Scientist: The target is a Zn-ribbon domain-containing OB-fold protein from Hyphomicrobiales: MPGKINLRDLEPMRPGLFEFDTEGRPIALVGGRCPSCGQITFPKRAACGKCPLDAGPDRHVLSTKGEIYSATVVHVPSGLGHAAPYAYGYVDLPADDARIFAPLFGLEGQAWRPGQKVKLVFAKIDAKALPDLLGYGFAPEEEVAQ

The starting antibody Fv, numbered sequentially along each chain, is: VH: QVQLTESGPGLVAPSQSLSITCTVSGFLLTQYRVHWVRQPPGKGLEWLVVIYYGVAADYNSALKSRLSISKDNSKSQVFLKMNSLQTDDTAMYYCARGKTFDYWGQGTTLTVSS VL: DIELTQSPATLSVTPGDSVSLSCRASQSIEVKLHWYQQKSHESPRLLIKYAEKLESGIPSRFSGSGSGTDFTLSINSVETEDFGMYFCQQTDDFPRTFGGGTKLEIK

Colleague: Every structure here is predicted, and every outcome comes from comparing computed interfaces rather than from measurement.

Scientist: With H: and L: marking the heavy and light chains, and target residues unprefixed, what does L:Lys53Val do in CDR-L2?

Colleague: It ranks higher and becomes the current lead. The lysine only grazes Ala129 and Leu130, whereas valine settles against both. A compact hydrophobic side chain probably suits this nonpolar stretch of target loop better than a long, charged one.

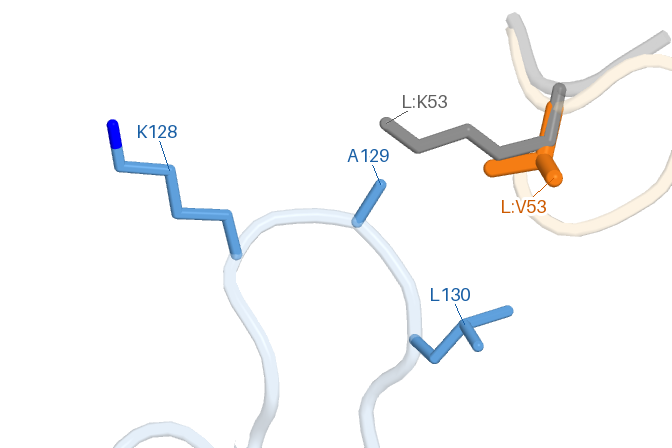
L:Lys53Val beside Lys128, Ala129 and Leu130, with the old side chain gray, the new one orange and target residues blue. Throughout, dashed lines are the polar contacts of just the one model drawn; the description keeps to bonds found in a majority of the models.

Scientist: What about H:Ala56Lys in CDR-H2 with L:Tyr50Leu in CDR-L2?

Colleague: That design ranks far lower. In the current lead, H:Ala56 lies against Glu23 and shares a backbone hydrogen bond with Thr22, while L:Tyr50 covers Leu130 and Pro131. The variant cannot be placed reliably, so its contacts are unknown. Lysine may crowd a close backbone approach, or leucine may be a poor substitute for the broad ring.

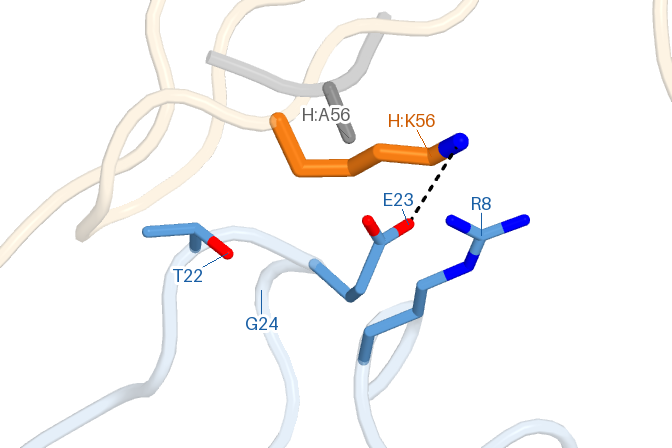
H:Ala56Lys with Arg8, Thr22, Glu23 and Gly24.

Scientist: How does H:Tyr53Arg in CDR-H2 fare alongside H:Lys99Ser in CDR-H3?

Colleague: The pair is expected to reduce affinity greatly. H:Tyr53 rests on Pro12 and Phe20, and H:Lys99 forms salt bridges with Asp9 and Asp132. No dependable pose emerges after the swaps. Putting charge on a hydrophobic patch and withdrawing it from an acidic one could each do harm.

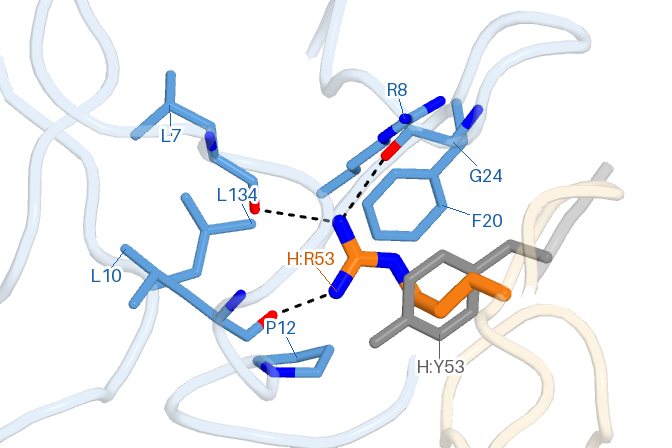
H:Tyr53Arg among target residues including Leu10, Pro12 and Phe20.

Scientist: And L:Glu52Ala, in CDR-L2?

Colleague: The ranking is essentially unchanged, so the swap is not kept. Glutamate only brushes Ala129, and alanine makes no lasting contact, which suggests this side chain contributes little.

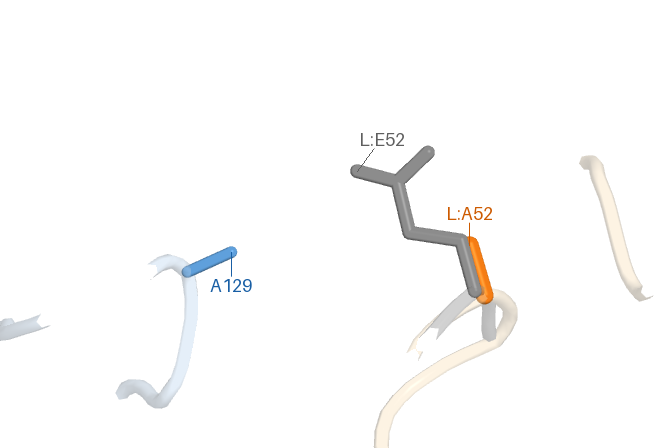
L:Glu52Ala near Ala129.

Scientist: Suppose H:Arg33Gly in CDR-H1 is combined with H:Tyr53Leu.

Colleague: The predicted effect is strongly negative. H:Arg33 forms salt bridges with Asp9 and Glu11 and hydrogen bonds to the backbone of Asp9 and Leu10. Glycine has no side chain for that job, and leucine removes the ring facing Pro12 and Phe20. The new pose is uncertain, and neither swap can be blamed alone.

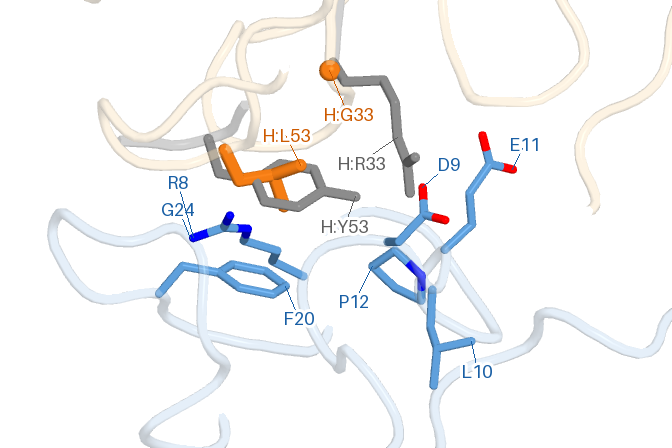
H:Arg33Gly and H:Tyr53Leu with Asp9, Leu10, Glu11, Pro12 and Phe20.

Scientist: What happens with L:Tyr50Arg by itself?

Colleague: It ranks much worse, and here the loss belongs to a single swap. Tyrosine offers Leu130 and Pro131 a flat aromatic face, a common partner for proline. The arginine design has no trustworthy pose, but a flexible, charged side chain plausibly cannot supply that surface.

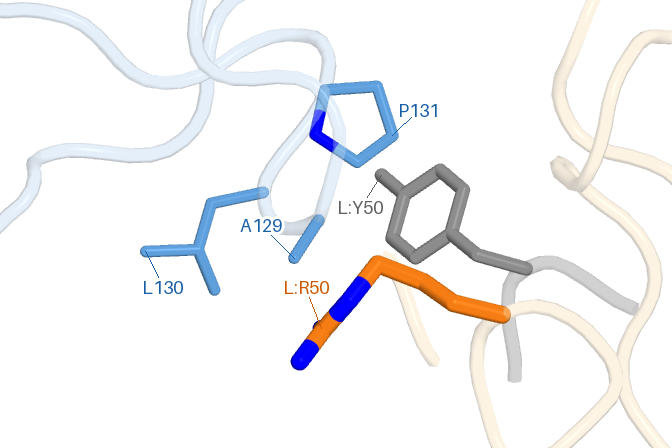
L:Tyr50Arg beside Ala129, Leu130 and Pro131.

Scientist: What of the neighbouring CDR-H2 swaps H:Gly54Arg and H:Val55Ala?

Colleague: Together they rank far below the current lead. H:Gly54 skims Asp21 and Thr22, while H:Val55 leans on Thr22 and shares a backbone hydrogen bond with it. The variant's placement is unresolved. Arginine might be too bulky here, or alanine too small to maintain valine's contact.

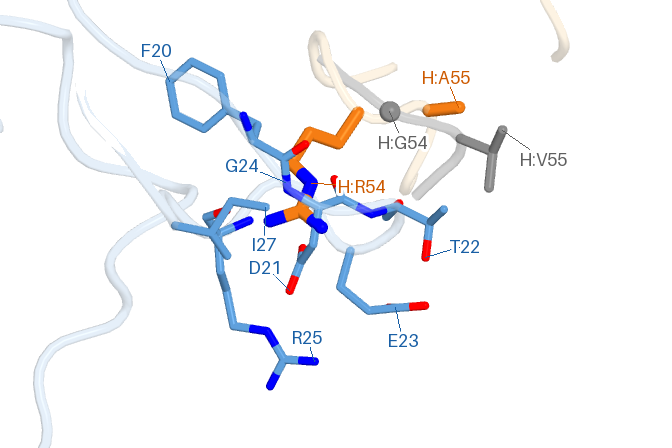
H:Gly54Arg and H:Val55Ala, overlaid on the earlier design's pose, near Phe20, Asp21 and Thr22.

Scientist: How about H:Lys99Arg with L:Lys32Arg in CDR-L1?

Colleague: This design is expected to enhance affinity, and both swaps join the current lead. H:Arg99 keeps lysine's salt bridges to Asp9 and Asp132 and its hydrogen bonds with Asp9 and Glu11, and now also presses against both aspartates. L:Arg32 retains the salt bridge to Asp132 and adds close contact with it and Ile5, though it approaches the like-charged Lys124. Nearby, L:Tyr50 gains contact with Asp132 while L:Val31 loses Pro131. Arginine's broad tip probably covers the acidic patch more fully while preserving the charge, but the credit is not separable.

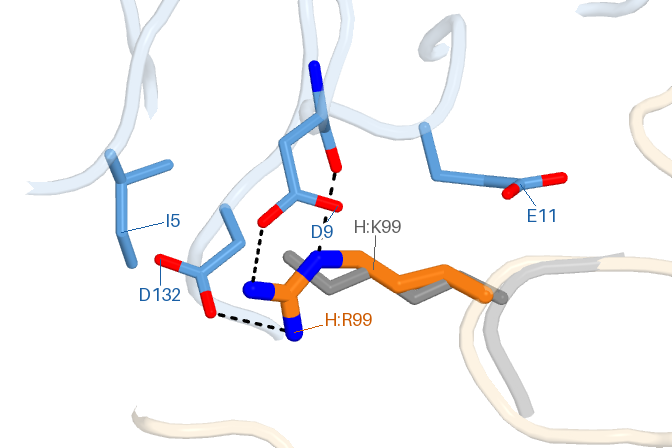
H:Lys99Arg with Ile5, Asp9, Glu11 and Asp132.

Scientist: What does H:Tyr52Phe do in CDR-H2?

Colleague: Its predicted effect is neutral, and tyrosine stays. Either ring lies against Arg8, so the hydroxyl appears dispensable.

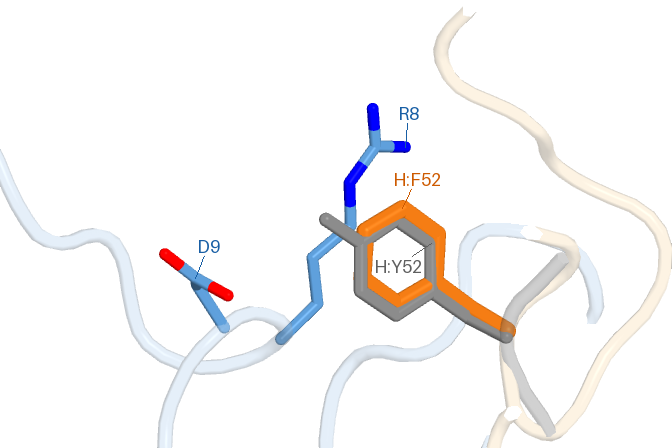
H:Tyr52Phe beside Arg8 and Asp9.

Scientist: And H:Arg99Tyr together with L:Tyr50Met?

Colleague: Predicted affinity falls sharply. In the current lead, H:Arg99 spans Asp9 and Asp132, and L:Tyr50 meets Leu130, Pro131 and Asp132. There is no reliable view of the replacements, but tyrosine cannot form those salt bridges and methionine lacks a ring. Either loss could matter.

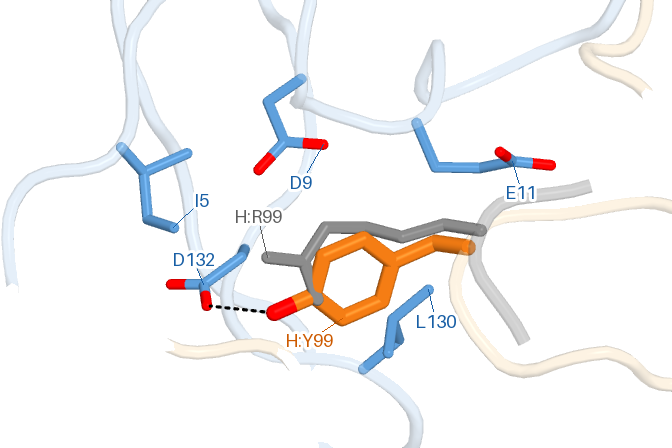
H:Arg99Tyr with Asp9, Glu11, Leu130 and Asp132.

Scientist: Where does H:Tyr53Ile with L:Tyr50Arg land?

Colleague: Far lower in the ranking. H:Tyr53 in the current lead hydrogen bonds to the Leu10 backbone besides touching Pro12 and Phe20, and isoleucine's side chain cannot make that bond. L:Arg50 again removes the ring over Leu130 and Pro131, and the resulting pose is doubtful. Since that swap is very damaging alone, this design says little about isoleucine.

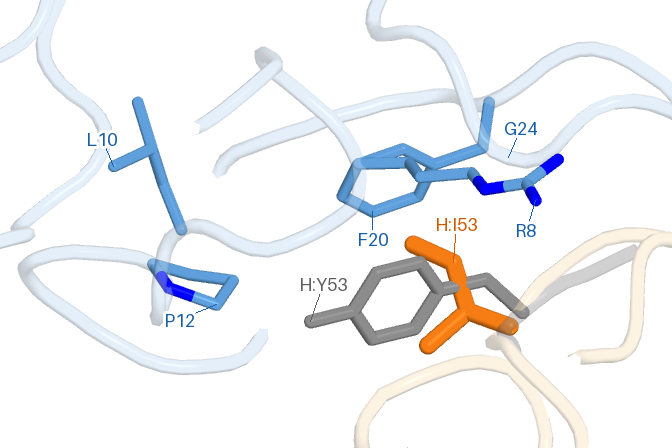
H:Tyr53Ile, overlaid on the earlier design's pose, near Leu10, Pro12 and Phe20.

Scientist: What comes of H:Gly54Thr with L:Glu52Ser?

Colleague: The design ranks better and becomes the current lead. Where glycine only skirts Asp21, Thr22 and Gly24, threonine nestles against Phe20 and hydrogen bonds to the Asp21 backbone. H:Gln31 also gains contact with Pro15 and H:Ala57 a backbone hydrogen bond to Arg8, while H:Val55 loses its backbone bond with Thr22. Neither L:Glu52 nor L:Ser52 steadily engages the target, so the small, hydrogen-bonding threonine is the likelier contributor, though no design isolates it.

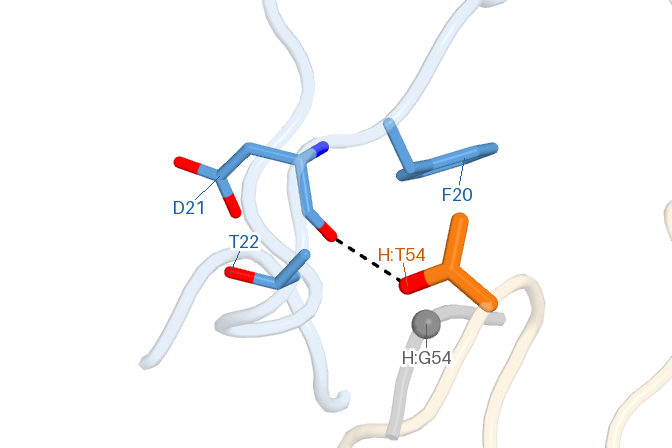
H:Gly54Thr with Phe20, Asp21 and Thr22.

Scientist: How do H:Gln31Trp in CDR-H1 and L:Asp92Tyr in CDR-L3 compare?

Colleague: They rank far worse. Tryptophan touches Pro15 and Gly16 just as glutamine does, and neither L:Asp92 nor L:Tyr92 holds a target contact. H:Arg99 loses its snug fit against Asp9, but the contacts do not really explain so large a drop.

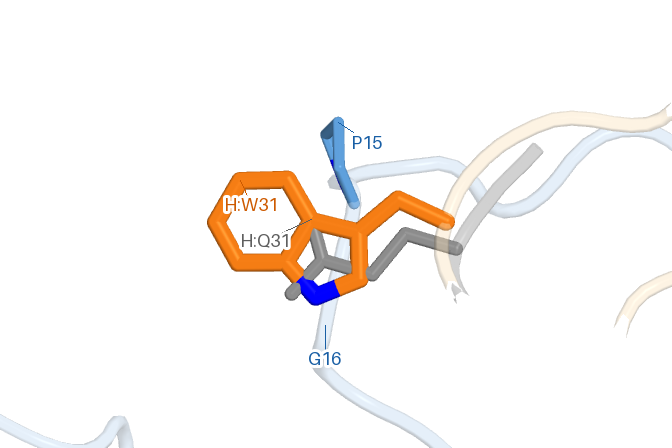
H:Gln31Trp beside Pro15 and Gly16.

Scientist: And H:Gly98Ser with H:Phe101Met, both in CDR-H3?

Colleague: That ranks about level with the current lead, which stays as it is. Serine, like glycine, only just reaches Glu11, and neither phenylalanine nor methionine makes consistent contact with the target.

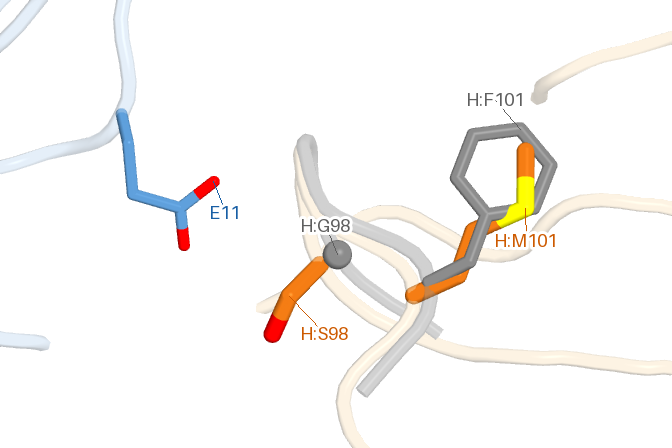
H:Gly98Ser and H:Phe101Met with Glu11.

Scientist: Which design is best overall?

Colleague: The one carrying H:Gly54Thr, H:Lys99Arg, L:Lys32Arg, L:Glu52Ser and L:Lys53Val. It ranks far higher than the start, and its interface is predicted with confidence.

Its sequence is: VH: QVQLTESGPGLVAPSQSLSITCTVSGFLLTQYRVHWVRQPPGKGLEWLVVIYYTVAADYNSALKSRLSISKDNSKSQVFLKMNSLQTDDTAMYYCARGRTFDYWGQGTTLTVSS VL: DIELTQSPATLSVTPGDSVSLSCRASQSIEVRLHWYQQKSHESPRLLIKYASVLESGIPSRFSGSGSGTDFTLSINSVETEDFGMYFCQQTDDFPRTFGGGTKLEIK

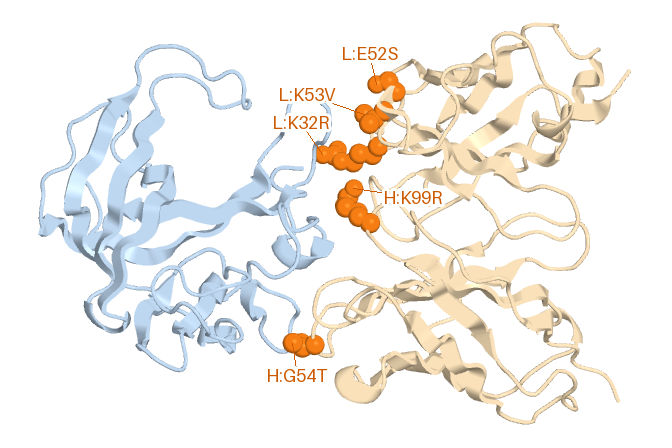
The whole final complex, with the target pale blue, the binder pale orange and side chains that differ from the start as orange spheres.

Scientist: So what does this target want from a binder?

Colleague: The predictions favor positive charge facing Asp9, Glu11 and Asp132, supplied by H:Arg33, H:Arg99, L:Arg32 and L:Arg96. At H:99 and L:32, arginines are preferred to lysines when swapped together. The target's Arg8 takes the opposite charge from H:Asp58, along with a ring at H:52, either tyrosine or phenylalanine.

Around those charges, they favor nonpolar contact: L:Tyr50 over Leu130 and Pro131, a compact valine at L:53 by Ala129, and H:Tyr53 on Pro12 and Phe20. Small residues seem to suit H:54 to H:56, where CDR-H2 runs close to the target's backbone, with threonine a good candidate at H:54. L:52, H:98 and H:101 tolerate the swaps tried.

The clearest thing to avoid is arginine in place of L:Tyr50. On evidence from paired swaps only, the predictions also disfavor removing the charge at H:33 or H:99, replacing H:Tyr53, putting long basic side chains at H:54 or H:56, and combining large aromatics at H:31 and L:92.